Biochemist: A glutamate on one strand of the target, an IS200/IS605 family transposase, is ringed by hydrogen bonds from our nanobody's CDR2. Both chains are numbered sequentially, without an antibody scheme.

Target: MEYEHKNHSKFLLMYHVIFVCKYRKKILEPLNAELKQTIHDIEKESDFEILEMETDKDHIHMLIKSEPKVSVVSIVRKLKQETTNRLWKSQGNYLKRYYWGEKTLWSDGYFASTIGNVSKEIAEAYIRNQG

Starting nanobody: QVQLQESGGGLVQAGGSLRLSCAASGTDLSNSVSGWYRQAPGKERELVASIFTRGSTYYADSVKGRFTISRDNAKNTVYLQMNSLKPEDTAVYYCAVIPIPSGDDSAIGEYWGQGTQVTVSS

In silico complex, binder last:
């Protein structure tokens, strides 16, 4: 039984991560610059790196790099929670027009796929749990 | 349904150039993230370059300044222009595509080509 091997200190995982806006609302265009800045601010406080990101109407796609010890679930949870909290504080009046009954932003699920050690099984499980 | 056909690999001298192509069917690359990956013998597969739906790009540090990813939406094809090739670039190169979720979220997947060999001789 050989657990994750000791030489992984230089091994980094990369993820394609996609969040979709709750109810597929097409709300991200006016928020693009602020959302990207918010994610960079979160990145500065985090143990993962955002290599690239792009918003479109109702989704964001991120390329994320981290050490293997940082789970994709924890990365996703932090990004969803912090972007929701921070954008509602700064853009609450705009977001209320679309989510007037609750302070939400993202659908419950996400897509994540990796090069390397994170398997397709993990990514597919998260997608199925959303839908 | 999604099919990816790679072409353009081969043998080339160090310092030379190759252009890889990946023609897609069954999905619209204008609404997909496309990328090129490579795997050398005995090594992990690595992301070389990505192009996002609105044209943002990412490059691995090892290829930045030498490789260029691009997409022709009319031909539904993604390209990797590889210049100043080095022996260390020798690998099987794979095209991969992630369609952005539709309203149903019914089938979000990452689709892969068969791979094309690039061999850079010193």
């Amino acid at each position: 039984m050989e657990y994750e091997h000791k030489n992984h200190s230089k091994f980094l995982l990369m993820y394609h991560v996609i969040f979709v806006c709750k109810y597929r609302k097409k709300i991200l265009e006016p928020l693009n610059a602020e959302l990207k800045q918010t994610i960079h601010d979160i990145e500065k406080e985090s143990d993962f790196e955002i290599l690239e990101m792009e918003t479109d109407k109702d989704h964001i796609h991120m390329l994320i790099k981290s050490e293997p010890k940082v789970s994709v679930v924890s990365i996703v949870r932090k990004l969803k929670q912090e972007t929701t909290n921070r954008l509602w504080k700064s853009q609450g009046n705009y977001l209320k027009r679309y989510y007037w009954g609750e302070k939400t932003l993202w659908s419950d699920g996400y897509f994540a796929s990796t090069i390397g050690n994170v398997s397709k099984e993990i990514a597919e499980a998260y997608i199925r749990n959303q839908g | 349904q999604v099919q990816l056909q790679e072409s353009g690999g081969g043998l080339v001298q160090a310092g030379g150039s190759l252009r890889l192509s990946c023609a897609a069917s069954g999905t619209d690359l204008s609404n997909s993230v496309s990328g090129w990956y490579r795997q050398a013998p005995g090594k992990e597969r690595e992301l070389v370059a990505s192009i996002f739906t609105r044209g943002s790009t990412y490059y691995a540090d090892s290829v930045k300044g030498r490789f260029t990813i691009s997409r022709d939406n009319a031909k539904n094809t993604v390209y990797l222009q590889m210049n100043s090739l080095k022996p260390e670039d020798t690998a099987v190169y794979y095209c991969a595509v992630i369609p952005i979720p539709s309203g149903d979220d019914s089938a979000i997947g990452e689709y892969w080509g068969q791979g094309t060999q690039v061999t850079v001789s010193s």

Structural biologist: That is target E54. All structures and outcomes here are computed predictions, untested by experiment.

Biochemist: With F52L and Y58R in CDR2, does binding go down?

Structural biologist: Yes, predicted binding falls sharply. Binder F52 normally rests against target E52, M53, E54 and H61, and binder Y58 covers target M14, L51 and L63. The mutant has no reliable pose. Shrinking one aromatic and putting charge on a greasy patch could both cost something.

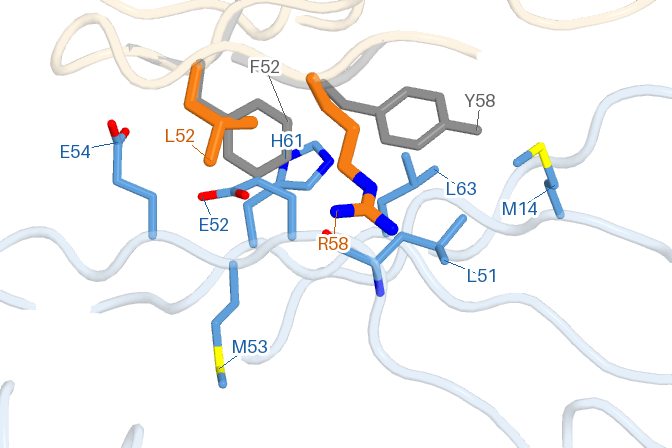
F52L and Y58R laid onto the earlier pose near target M14, L51, E52 and H61, with old side chains gray, new ones orange and target residues blue. Each close-up shows one of several predicted models, with close polar atoms joined by dashes; the text follows the consensus of the predictions, so the two can differ.

Biochemist: Tell me plainly whether Y58W with E110Q helps or harms.

Structural biologist: The pair is predicted to help, and becomes the working design. Binder W58 keeps the tyrosine's contacts and also reaches target E52, while Q110 in CDR3 preserves the hydrogen bond to target S113. The broader ring may cover its patch better, but the changes aren't separated.

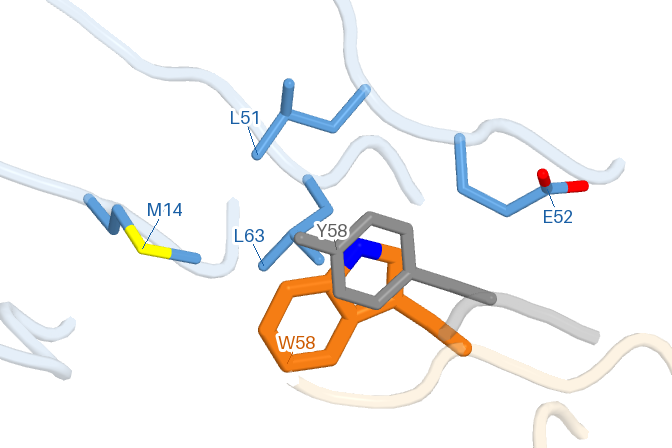
Y58W beside target M14, L51, E52 and L63.

Biochemist: Is the R54K mutant predicted to bind more strongly?

Structural biologist: No, it appears comparable, so arginine stays. Lysine loses the salt bridges to target E29 and D56, but keeps the backbone hydrogen bond to E54 and still lies against E54 and D56. Those bridges seem dispensable.

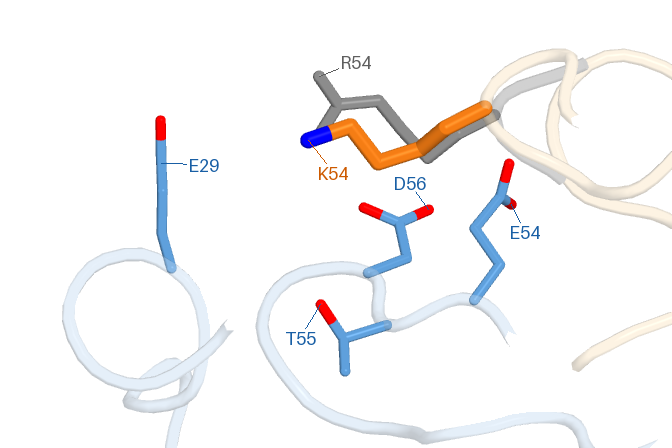
R54K near target E29, E54 and D56.

Biochemist: Would F52R hurt?

Structural biologist: Yes, it's predicted to hurt badly, leaving no dependable pose. Despite the nearby target glutamates, a flexible, charged chain apparently cannot replace the flat ring against that strand and target H61.

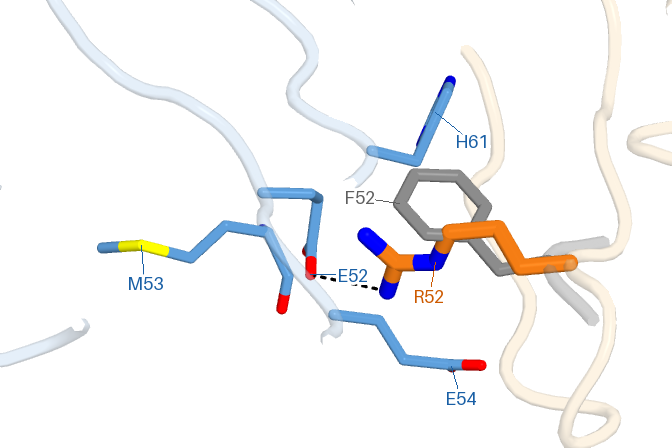
F52R near target E52, M53, E54 and H61.

Biochemist: Does binding get worse or better with T53Q and R54K?

Structural biologist: Neither, by prediction, and we keep the working design. Binder Q53 retains the backbone bond to target E54, but its side chain bonds to D56 and H59 instead of E54 and D56. Lysine again loses the salt bridges, the pose shifts, and binder S56 stops leaning on E54. The polar contacts seem able to rearrange somewhat.

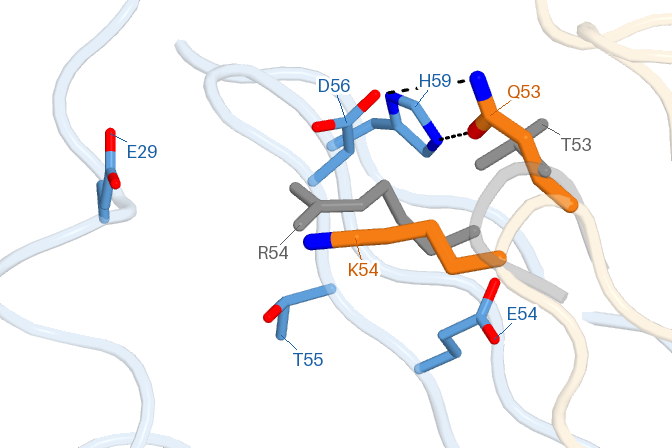
T53Q and R54K near target E54, D56 and H59.

Biochemist: Is the mutant with F52L and T53N tighter or looser than the working design?

Structural biologist: Much looser, as modelled. Leucine touches target E54 and H61 but misses E52 and M53. Asparagine keeps the bond to D56 and loses those to E54. Binder P101 gains contact with target I18, but the loosened grip on the strand probably outweighs it.

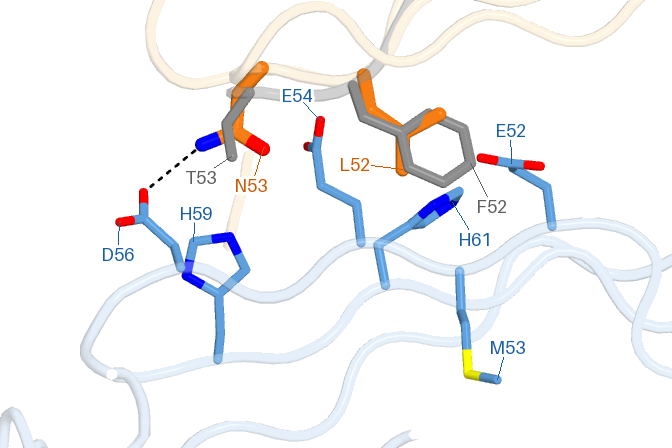
F52L and T53N near target E52, M53, E54, D56 and H61.

Biochemist: After S50F and I100V, does binding drop?

Structural biologist: Yes, the prediction is weaker. Binder S50 only grazes target H16, whereas phenylalanine presses on H16, H61 and L63. Valine, like isoleucine, meets target H59. But the pose moves, and binder T53 and G55 lose their hydrogen bonds to E54. The added bulk may lever CDR2 away.

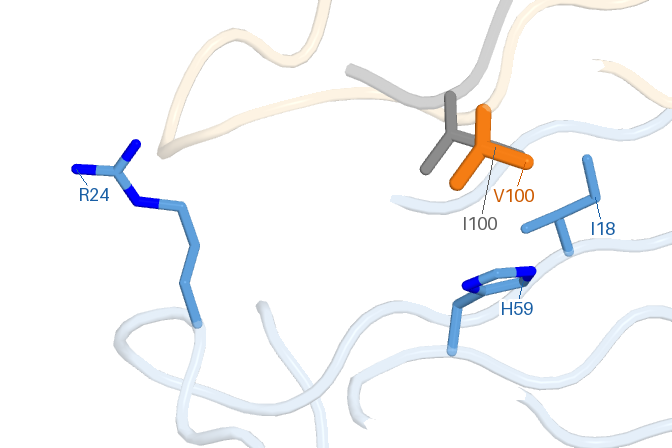
I100V near target I18, R24 and H59.

Biochemist: Does S50M alone help or harm?

Structural biologist: It is expected to harm. Methionine settles against target H16, while binder S56 loses its packing on E54. Both larger side chains at 50 accompany disturbance around E54, suggesting there is little spare room.

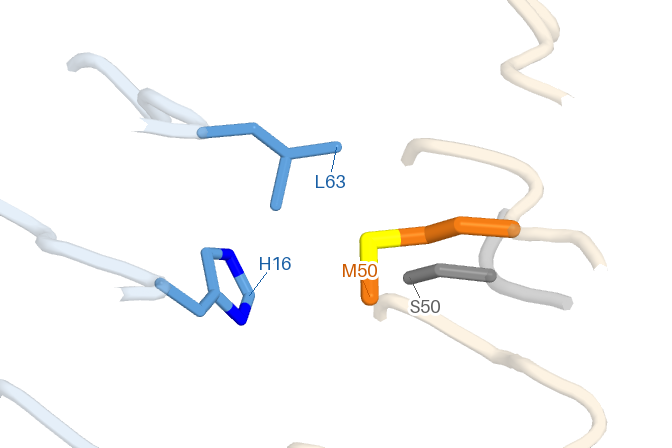
S50M beside target H16 and L63.

Biochemist: Is a mutant with R54S and I108T predicted to bind more strongly?

Structural biologist: No, far more weakly, without a trustworthy pose. Serine is too short to copy the arginine's reach to target E29 and D56, and threonine replaces a CDR3 isoleucine lying against target I18, F111 and I127. Either could be responsible.

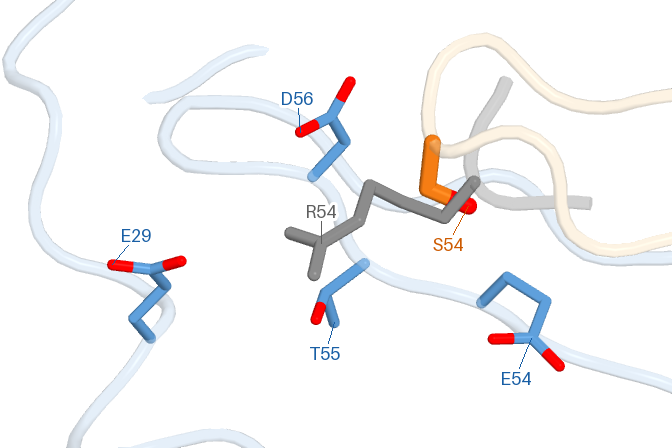
R54S near target E29, E54 and D56.

Biochemist: Would D104E with S106G in CDR3 hurt?

Structural biologist: No, the pair is predicted to help, and joins the working design. Binder D104 has no lasting contact, but the longer glutamate reaches target K22, R24 and S107 and hydrogen-bonds to the Y23 backbone. An acid plausibly suits this basic loop. Position 106 makes no steady contact before or after, though glycine might let CDR3 bend. Binder T53 gives up its bond to target D56.

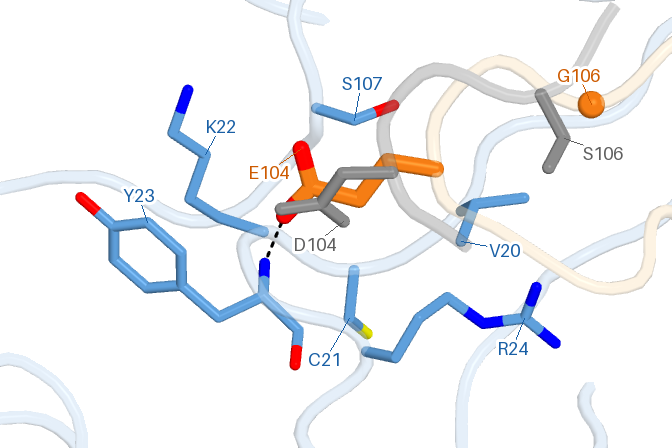
D104E and S106G near target K22, Y23, R24 and S107.

Biochemist: Worse or better with R54S and W58Y?

Structural biologist: Far worse, the prediction says. Serine scarcely reaches target E54 and loses the D56 salt bridge, while tyrosine keeps target E52 and L63 but releases M14 and L51. Binder F52 leaves target M53, and binder T53 trades its E54 bonds for one to D56. New contact between binder Q110 and target F111 doesn't make up for it.

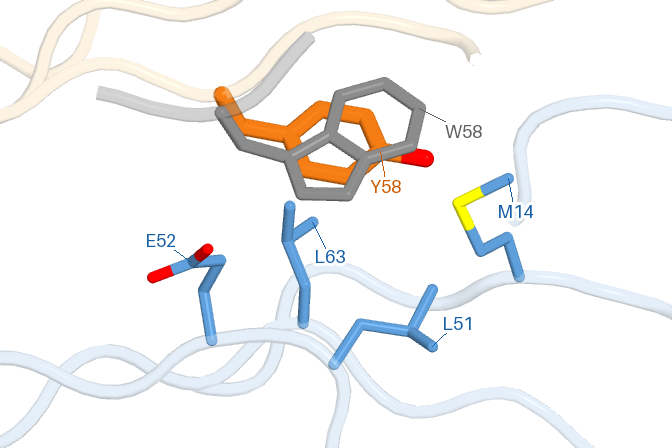
W58Y beside target M14, L51, E52 and L63.

Biochemist: Is I108T alone tighter or looser than the working design?

Structural biologist: Tighter, as computed, so we carry it forward. Threonine sits on target F111 just as isoleucine does. Elsewhere, binder P101 gains target V20 and binder E104 forms a backbone bond to target S107, though binder F52 loses M53. The smaller side chain may let CDR3 settle. This casts suspicion on R54S in their earlier pairing, although the background differs.

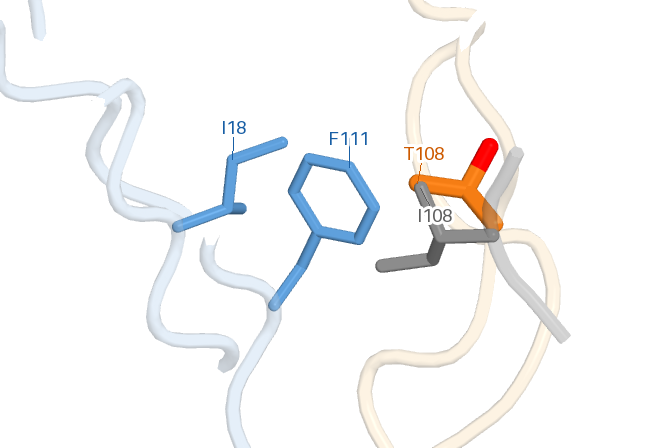
I108T near target I18 and F111.

Biochemist: With E104I, does binding go down?

Structural biologist: Yes, predicted binding declines. Isoleucine keeps only the contact with target R24, losing the packing and hydrogen bonds at Y23 and S107. Binder S102 also loses its backbone bond to R24, although F52 regains target M53. A branched hydrocarbon seems ill suited to this polar loop.

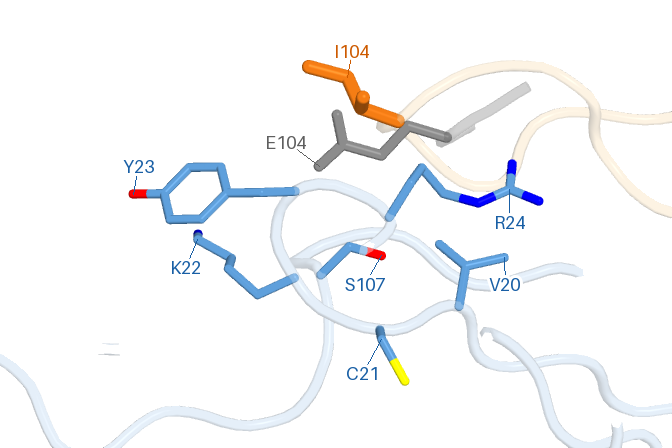
E104I near target Y23, R24 and S107.

Biochemist: Does G109D help or harm?

Structural biologist: Neither, in the prediction, so glycine stays. Both residues merely brush target F111, and the acid finds no partner.

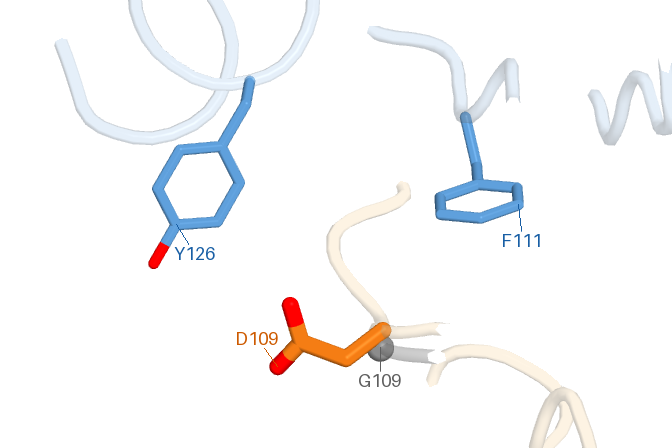
G109D near target F111 and Y126.

Biochemist: Is the mutant with I100L and E104Q predicted to bind more strongly?

Structural biologist: No, it appears weaker. Leucine still meets target H59. Glutamine keeps its packing on target Y23 and R24 and the backbone bond to S107, but loses the bond to Y23's backbone and the packing on S107. Binder S102 again lets go of R24. The missing charge may matter, though leucine could contribute.

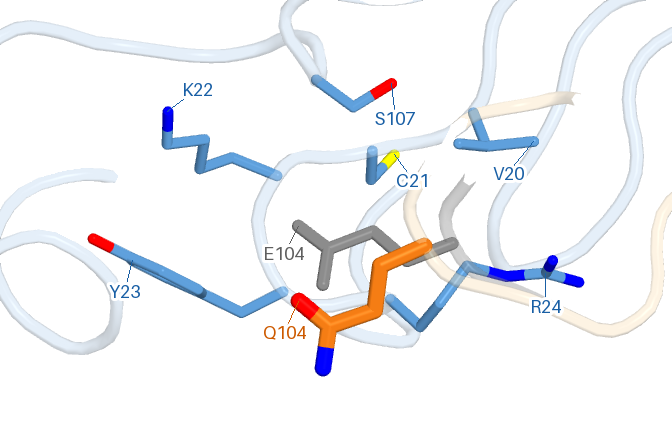
E104Q near target Y23, R24 and S107.

Biochemist: Which design comes out best, and what does this target want?

Structural biologist: The one carrying Y58W, D104E, S106G, I108T and E110Q, predicted to bind far better than the start, with a confidently modelled interface.

Final nanobody: QVQLQESGGGLVQAGGSLRLSCAASGTDLSNSVSGWYRQAPGKERELVASIFTRGSTWYADSVKGRFTISRDNAKNTVYLQMNSLKPEDTAVYYCAVIPIPSGEDGATGQYWGQGTQVTVSS

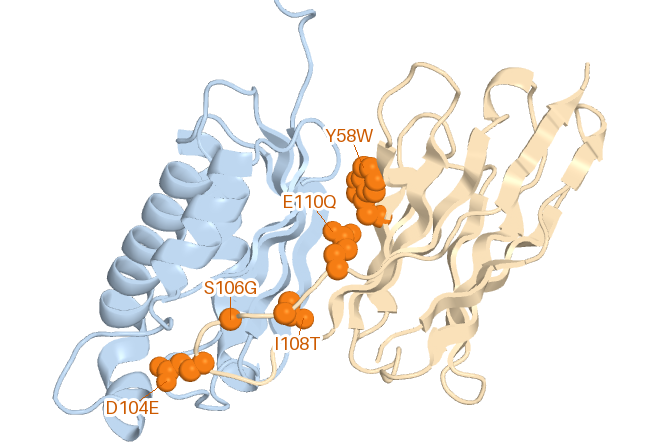
The final complex, with the target pale blue, the binder pale orange and side chains differing from the start as orange spheres.

Structural biologist: The predictions favor a CDR2 that holds target E54 through hydrogen bonds from binder residues 53 to 56. They favor phenylalanine at binder 52, a long basic side chain at 54, and a large aromatic at 58 over target M14, L51 and L63. Framework Y37 and L47, never varied, add contacts around target H16 and I115.

In CDR3, they favor glutamate at 104 against target Y23, R24 and S107, and threonine at 108 on target F111. Glycine at 106, which ends up backbone-bonded to target Y126, and glutamine at 110 arrive with other changes, so their own worth is uncertain.

They argue against bulk at binder 50, arginine at 52 and isoleucine at 104. Leucine at 52 and serine at 54 also look costly, though each appears only in pairs.